A nanobody against a Companilactobacillus bacteriocin immunity protein

The starting design is a 119-residue nanobody with no well-defined position on its target, a bacteriocin immunity protein from Companilactobacillus. All structures here are computed, and every statement about binding is a prediction from a modelled interface, not a measurement.

Target sequence: MKLEDLEELKVILSKLYETLDMSLISNKTAGKAIVDVYRELDDSSDLGGRTLISLESDLGRLSLFDDFKLTDEGKELYKQIESMDQKYITSISVDKTVNGQ

Starting nanobody: QVQLQESGGGLVQPGGSLRLSCAASGFTFSNYWMSWVRQAPGEGREWVSSIDSSVDATYYADSVKGRFTIARDNVKNTLYLLMDSLKSDDTAVYYCARQDRGQIQDVSWGQGTQVTVSS

Backbone model:
Amino acid sequence: MKLEDLEELKVILSKLYETLDMSLISNKTAGKAIVDVYRELDDSSDLGGRTLISLESDLGRLSLFDDFKLTDEGKELYKQIESMDQKYITSISVDKTVNGQ
Amino acid sequence: QVQLQESGGGLVQPGGSLRLSCAASGFTFSNYWMSWVRQAPGEGREWVSSIDSSVDATYYADSVKGRFTIARDNVKNTLYLLMDSLKSDDTAVYYCARQDRGQIQDVSWGQGTQVTVSS
């Protein structure tokens, strides 16, 4: 992932965080996951592909519960994250798996 | 019309094994994130495992990691959960769930299959 893509991703993560209603317990959990990913990207020059896979897994899992809610804007920002990650997932699938063998 | 049908549940002794199946129809199975979720009587739903549209990316709850294996067969449009070393705490109704990658909060559910682990 190019450096410009990493900066764009940080902006998208920041915006997604801002859409979350933090009165909901599962939204607070999602917010923590977003902040953790943001910090890893900020601390590293790495592309962060495994980090995005972990975030997508966390948000996908949380979406199975009634008390996790994304706004329409939040849903659109999440789609942008998935779109940016697709190219990166292909490259790390060749190198390593999320299941860690 | 989206259809998800679980099967393979039953009564099993502790330490036993089961294989759950979820037959999918009415959508392009290979394009969707699929999950197993369970619910014990009087409890909330508990996420068990997920597999994305790539068979190389699998995810597990800590409580089942090392004992359960999620798999998909995109030719047969079937999701599996292979459960080994079953414990009484695994007793629940197990549901297959489909999520649209672009609309993760748009979840389709199966009817569930009962798994009972009892001596």

Numbering runs sequentially along each chain and follows no antibody scheme. Substitutions are always in the binder, and each variant is built on and compared with the baseline, the best design so far.

Consider glutamate in place of Tyr59, in CDR2. Predicted affinity rises sharply. The nanobody now settles on the target, with Glu59 hydrogen bonding to target Ser57 and forming a salt bridge with target Arg61. That charge pair plausibly gives a poorly anchored binder a foothold on this helix. The variant becomes the baseline.

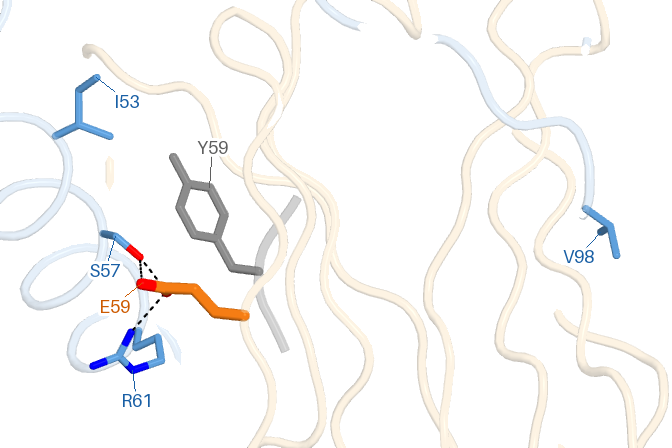
Glutamate (new, orange) in place of Tyr59 (old, gray), with target residues including Ser57 and Arg61 in blue. The close-ups each come from a single predicted structure, whose polar contacts are dashed; the discussion ignores those that don't recur across predictions.

With serine in place of Asp52, isoleucine in place of Val55, asparagine in place of Gly102 and tyrosine in place of Gln105, predicted binding is far weaker than the baseline's. No reliable placement survives. Asp52 and Val55 have no consistent partners to lose, and Gly102 only grazes the target. Gln105, in CDR3, hydrogen bonds to the backbone of target Phe68 and Leu70, so its loss is a reasonable suspect, though the four changes cannot be separated.

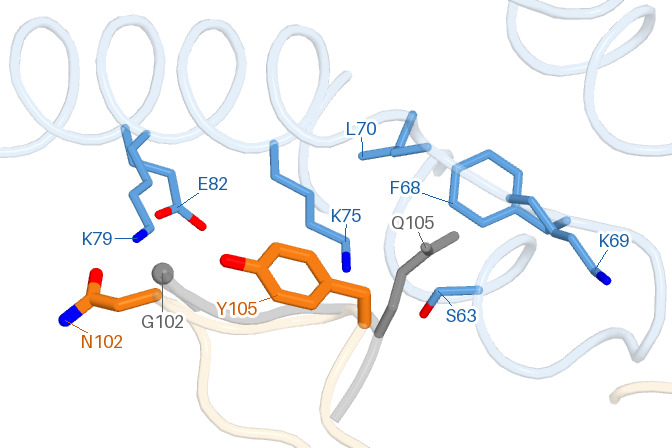
Tyrosine in place of Gln105 and asparagine in place of Gly102, with target Phe68, Leu70 and Glu82.

The variant with glutamate in place of Asp56, arginine in place of Glu59, methionine in place of Ile104 and leucine in place of Gln105 loses much of its predicted affinity. Its position is again unresolved. Arginine would put a positive charge beside target Arg61, and leucine's side chain cannot make glutamine's hydrogen bonds. Methionine may also disturb the packing of Ile104 against target Leu59, Gly60, Ser63 and Tyr78. The baseline stands.

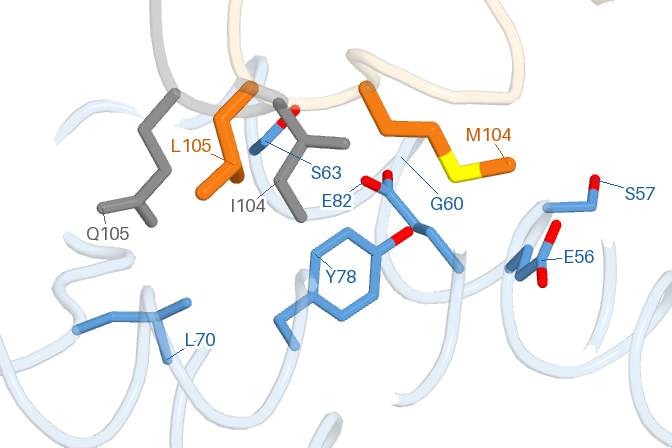
Methionine in place of Ile104 and leucine in place of Gln105, with target Gly60, Ser63, Leu70 and Tyr78.

Consider phenylalanine in place of Asp52 together with arginine in place of Gly102. Modelled affinity rises. Two largely idle positions now engage: Phe52 rests against target Ser57, while Arg102 forms a salt bridge with target Glu82 and a hydrogen bond to Ser83. Either the added packing or the charge pairing could outweigh the contact that binder Trp33 loses with target Gly60. Both substitutions are carried forward.

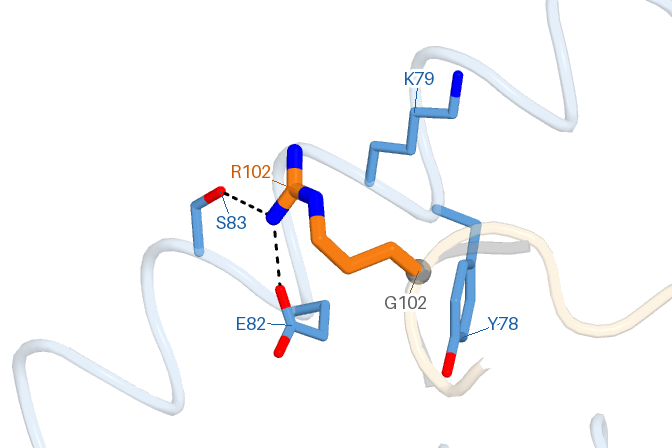
Arginine in place of Gly102, with target Tyr78, Lys79, Glu82 and Ser83.

Phenylalanine in place of both Glu59 and Gln99, asparagine in place of Arg101 and threonine in place of Ile104 give far weaker predicted binding than this baseline. The model cannot place the variant with any certainty. It gives up the side chains that pair Glu59 with target Arg61, Arg101 with target Glu82, and Gln99 with the backbone of target Gly60, and it puts a polar group at hydrophobic position 104. Any of these could matter, and none is kept.

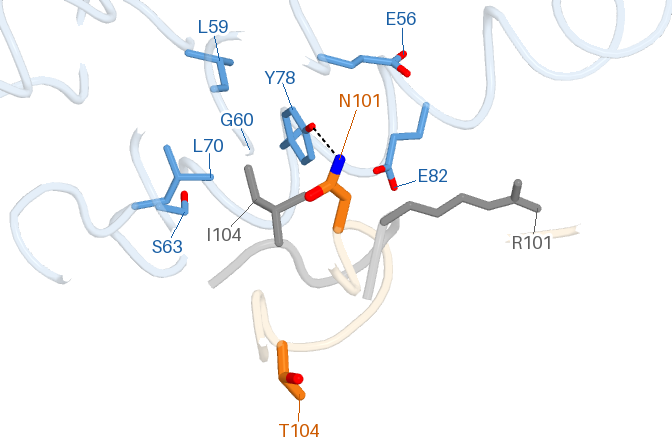
Asparagine in place of Arg101 and threonine in place of Ile104, with target Leu59, Tyr78 and Glu82.

The variant with arginine in place of Phe52 and asparagine in place of Gln99 loses predicted affinity. Arg52 finds partners, lying against target Ile53 and hydrogen bonding to Ser57. Asn99 keeps the bond to the backbone of target Gly60 but, one methylene shorter, no longer reaches Leu64. Target Ser63 also trades its contacts with binder Gln105 for a bond to the Ile104 backbone. The lost packing may explain the decline, and the baseline stays.

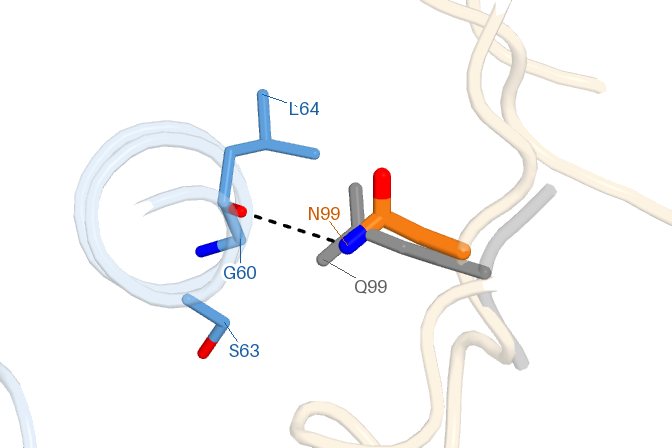
Asparagine in place of Gln99, with target Gly60, Ser63 and Leu64.

Consider arginine in place of Glu59, tyrosine in place of Arg101, and aspartate in place of both Gln103 and Gln105. Computed affinity falls steeply, and no dependable pose remains. The charges that positions 59 and 101 offer to target Arg61 and Glu82 are reversed and removed, respectively. CDR3 also becomes much more acidic, which probably suits the neighbourhood of Glu82 poorly.

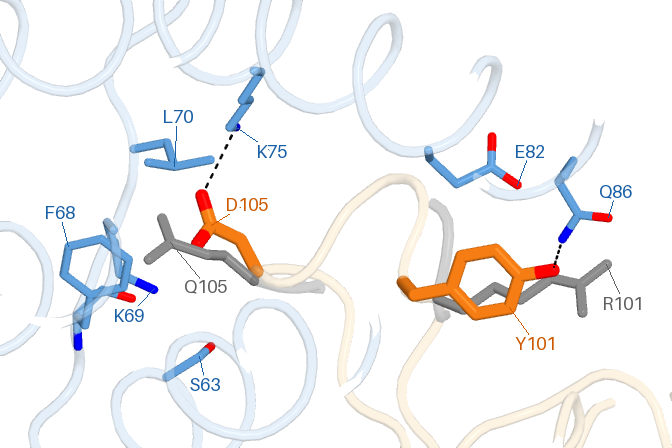
Aspartate in place of Gln105 and tyrosine in place of Arg101, with target Ser63, Leu70 and Glu82.

Tyrosine in place of Gln105, on its own, is predicted to bind more weakly than the baseline. Glutamine hydrogen bonds to target Ser63 and the backbone of Phe68 and Leu70, whereas tyrosine simply leans on target Lys75. The nanobody shifts, costing Arg101 its salt bridge to target Glu82 and Arg102 its bond to target Ser83. This ring apparently adds too little packing to repay the polar contacts, so Gln105 stays.

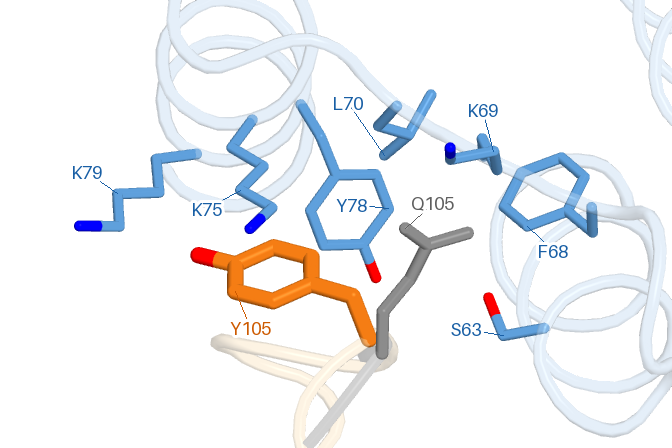
Tyrosine in place of Gln105, with target Ser63, Phe68, Leu70 and Lys75.

The variant with glycine in place of Phe29, phenylalanine in place of Trp33, tyrosine in place of Glu59 and tryptophan in place of Gln105 gains predicted affinity. Trp105 also forfeits glutamine's hydrogen bonds, but its larger ring system spreads across target Leu70, Lys75, Tyr78 and Lys79. As the pose adjusts, Phe33 in CDR1 covers target Ser57 and Gly60 where Trp33 covered Glu56 and Ser57, Val37 meets target Phe65, and Phe52 meets target Ile53. Position 29 has no steady partner either way.

Tyr59 lies against target Ser57 without a salt bridge, so glutamate is dispensable in this setting, as is the bond from Arg102 to target Ser83, which also goes. Broader packing is the likely benefit, although no single substitution can take the credit. All four enter the baseline.

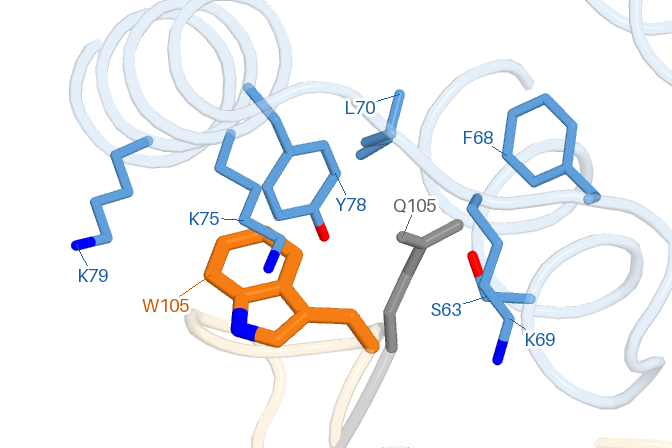
Tryptophan in place of Gln105, with target Leu70, Lys75, Tyr78 and Lys79.

Consider leucine in place of Phe52. Expected affinity is essentially unchanged. Phenylalanine sits against target Ile53 and Glu56, while leucine only brushes Ile53, which suggests that the ring's extra contact is worth little here. The baseline keeps Phe52.

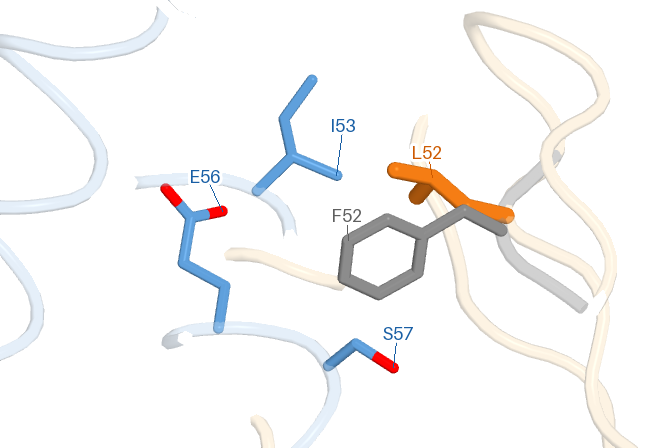
Leucine in place of Phe52, with target Ile53, Glu56 and Ser57.

Asparagine in place of Gln99 with tyrosine in place of Arg102 gives weaker predicted binding. Asn99 again holds the backbone of target Gly60 and loses Leu64. Tyr102 stays against target Glu82 and hydrogen bonds to Gln86, but a neutral ring cannot keep the salt bridge. Framework residues Val37 and Arg45 also come away from target Phe65. Either substitution could be responsible, and both are dropped.

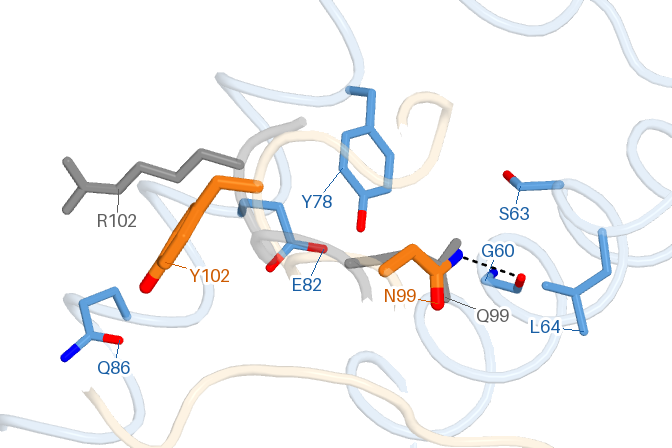
Tyrosine in place of Arg102 and asparagine in place of Gln99, with target Gly60, Leu64, Glu82 and Gln86.

The variant with glycine in place of Arg102 and glutamine in place of Trp105, both starting residues, loses modelled affinity. Gln105 recovers its hydrogen bonds to target Ser63, Phe68 and Leu70 but not tryptophan's reach to Lys75, Tyr78 and Lys79. Gly102 offers target Glu82 only a backbone hydrogen bond. The binder moves, breaking the Arg101 backbone bond to target Tyr78 and parting Ile104 from target Leu59. This supports keeping Arg102 and Trp105 as a pair, without telling us the share of each.

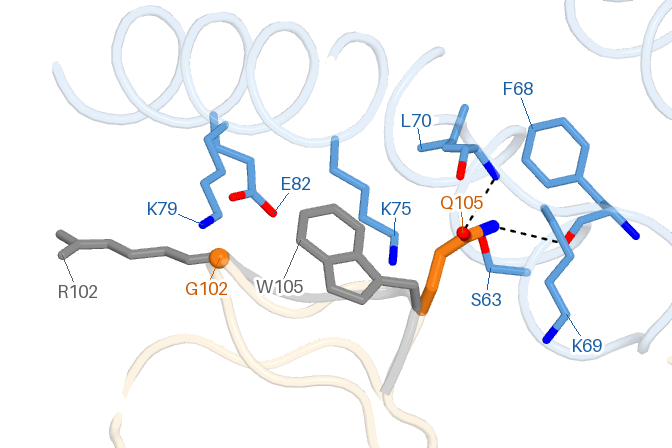
Glutamine in place of Trp105 and glycine in place of Arg102, with target Ser63, Leu70, Lys75 and Glu82.

Consider tryptophan in place of Phe33 and arginine in place of Gln99. Predicted affinity drops a long way. Trp33 contacts target Glu56 and Ser57 but leaves Gly60. Arg99 lies against target Gly60 and Leu64 without glutamine's hydrogen bond. Binder Val37 loses target Phe65, and a new salt bridge from Arg45 to target Asp66 does not compensate. Since earlier baselines accommodate Trp33, I suspect the long, charged side chain at 99, though it is not tested alone.

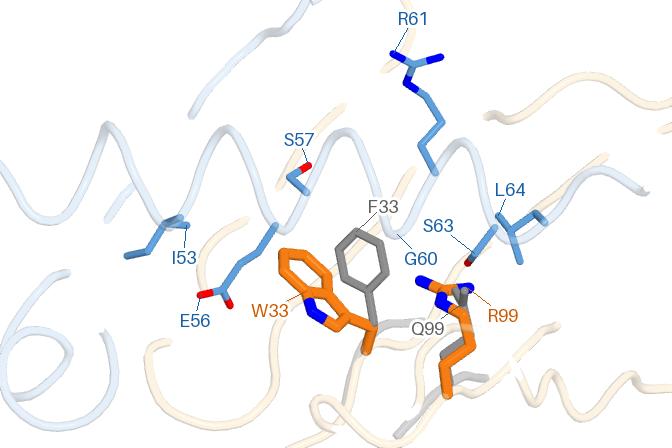
Tryptophan in place of Phe33 and arginine in place of Gln99, with target Glu56, Ser57, Gly60 and Leu64.

Threonine in place of Ser35 with tyrosine in place of Phe52 is predicted to bind about as well as the baseline. Threonine, with its added methyl, makes fuller contact with target Leu64, while Tyr52 keeps target Ile53 and loses Glu56. These changes may be negligible or may cancel, and neither is adopted.

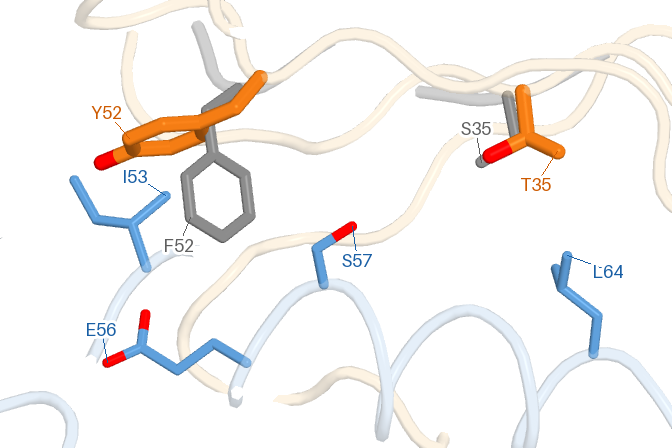
Tyrosine in place of Phe52 and threonine in place of Ser35, with target Ile53, Glu56 and Leu64.

The variant with arginine in place of Asn31, alanine in place of Phe52, leucine in place of Tyr59 and tryptophan in place of Ile104 suffers a large loss of predicted affinity. Ala52 still touches target Ile53, and the leucine at 59 only skims the helix around target Ser57. Yet Arg31 gains packing on target Gln86, and Trp104 adds target Phe68 and Leu70 to isoleucine's partners. The contacts do not readily explain so large a fall, though crowding at 104 and thinner CDR2 packing are possibilities.

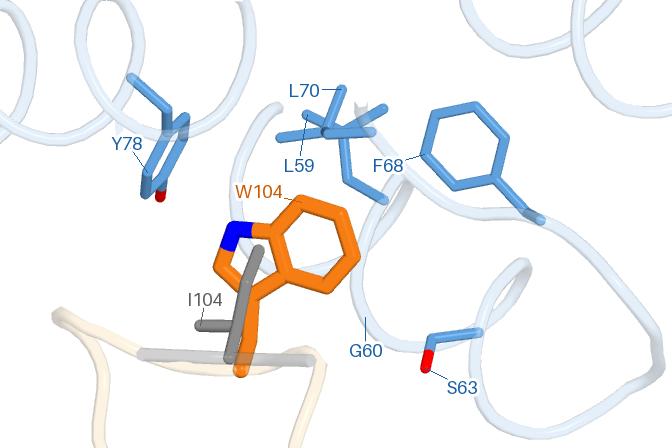
Tryptophan in place of Ile104, with target Leu59, Gly60, Phe68, Leu70 and Tyr78.

Consider glutamine in place of Tyr59. Computed affinity stays about level. Glutamine exchanges the ring's packing on target Ser57 for hydrogen bonds to Ser57 and Arg61. With the rest of the interface established, either kind of contact seems to serve, and Tyr59 remains.

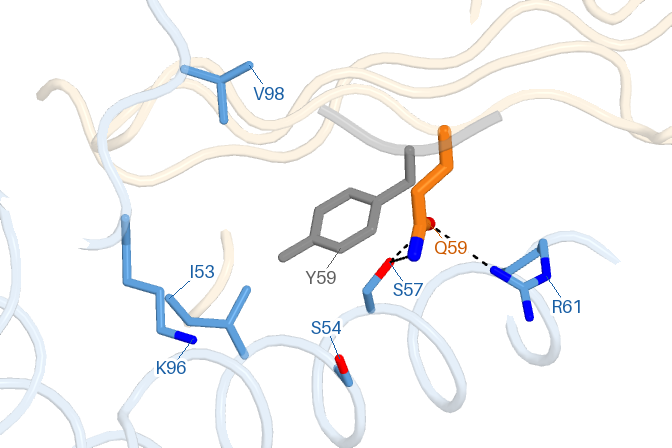
Glutamine in place of Tyr59, with target Ile53, Ser54, Ser57 and Arg61.

With phenylalanine in place of Ala97 and aspartate in place of Trp105, predicted binding is far weaker. The nanobody no longer adopts a clear position. A small carboxylate cannot reproduce tryptophan's packing on target Leu70 and Tyr78, even with lysines nearby. Ala97 sits just within reach of target Leu64, so a ring there might also crowd the interface. Neither change is kept.

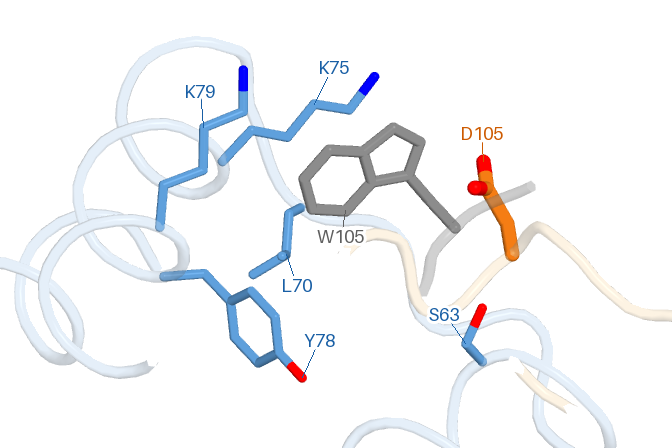
Aspartate in place of Trp105, with target Leu70, Lys75, Tyr78 and Lys79.

The best design overall therefore differs from the start by Gly29, Phe33, Phe52, Arg102 and Trp105, with position 59 back at tyrosine. Its interface is confidently modelled, and it is predicted to bind far better than the starting nanobody.

Final design: QVQLQESGGGLVQPGGSLRLSCAASGFTGSNYFMSWVRQAPGEGREWVSSIFSSVDATYYADSVKGRFTIARDNVKNTLYLLMDSLKSDDTAVYYCARQDRRQIWDVSWGQGTQVTVSS

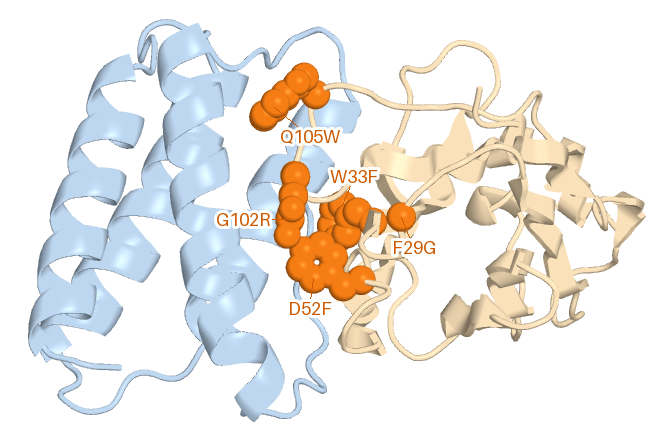
The whole final complex, with the target pale blue, the binder pale orange and side chains that differ from the start as orange spheres.

On this largely helical site, the predictions favor a CDR3 that combines positive charge with well-fitted hydrophobic packing. Arg101 pairs with target Glu56, Glu82 and Asp85, and Arg102 joins it at Glu82. Ile104 fits against target Leu59, Gly60, Ser63 and Tyr78, while Trp105 covers target Leu70, Lys75, Tyr78 and Lys79. Glutamine at 99 has both the amide to bond to the backbone of target Gly60 and the length to reach Leu64.

Around that core, binder Phe33 lies over target Ser57 and Gly60. Binder Val37, Arg45 and Trp47 gather at target Phe65, and Val107 and Trp109 at target Leu64, although these five are never varied. CDR2 looks more forgiving: phenylalanine, leucine or tyrosine serves at 52, and tyrosine or glutamine at 59, where glutamate helps the otherwise unanchored starting design.

The predictions disfavor tyrosine at 105. They also disfavor, on evidence from combined substitutions only, removing either CDR3 arginine, replacing Gln99 or Ile104, putting aspartate at 105, or placing arginine at 59 opposite target Arg61.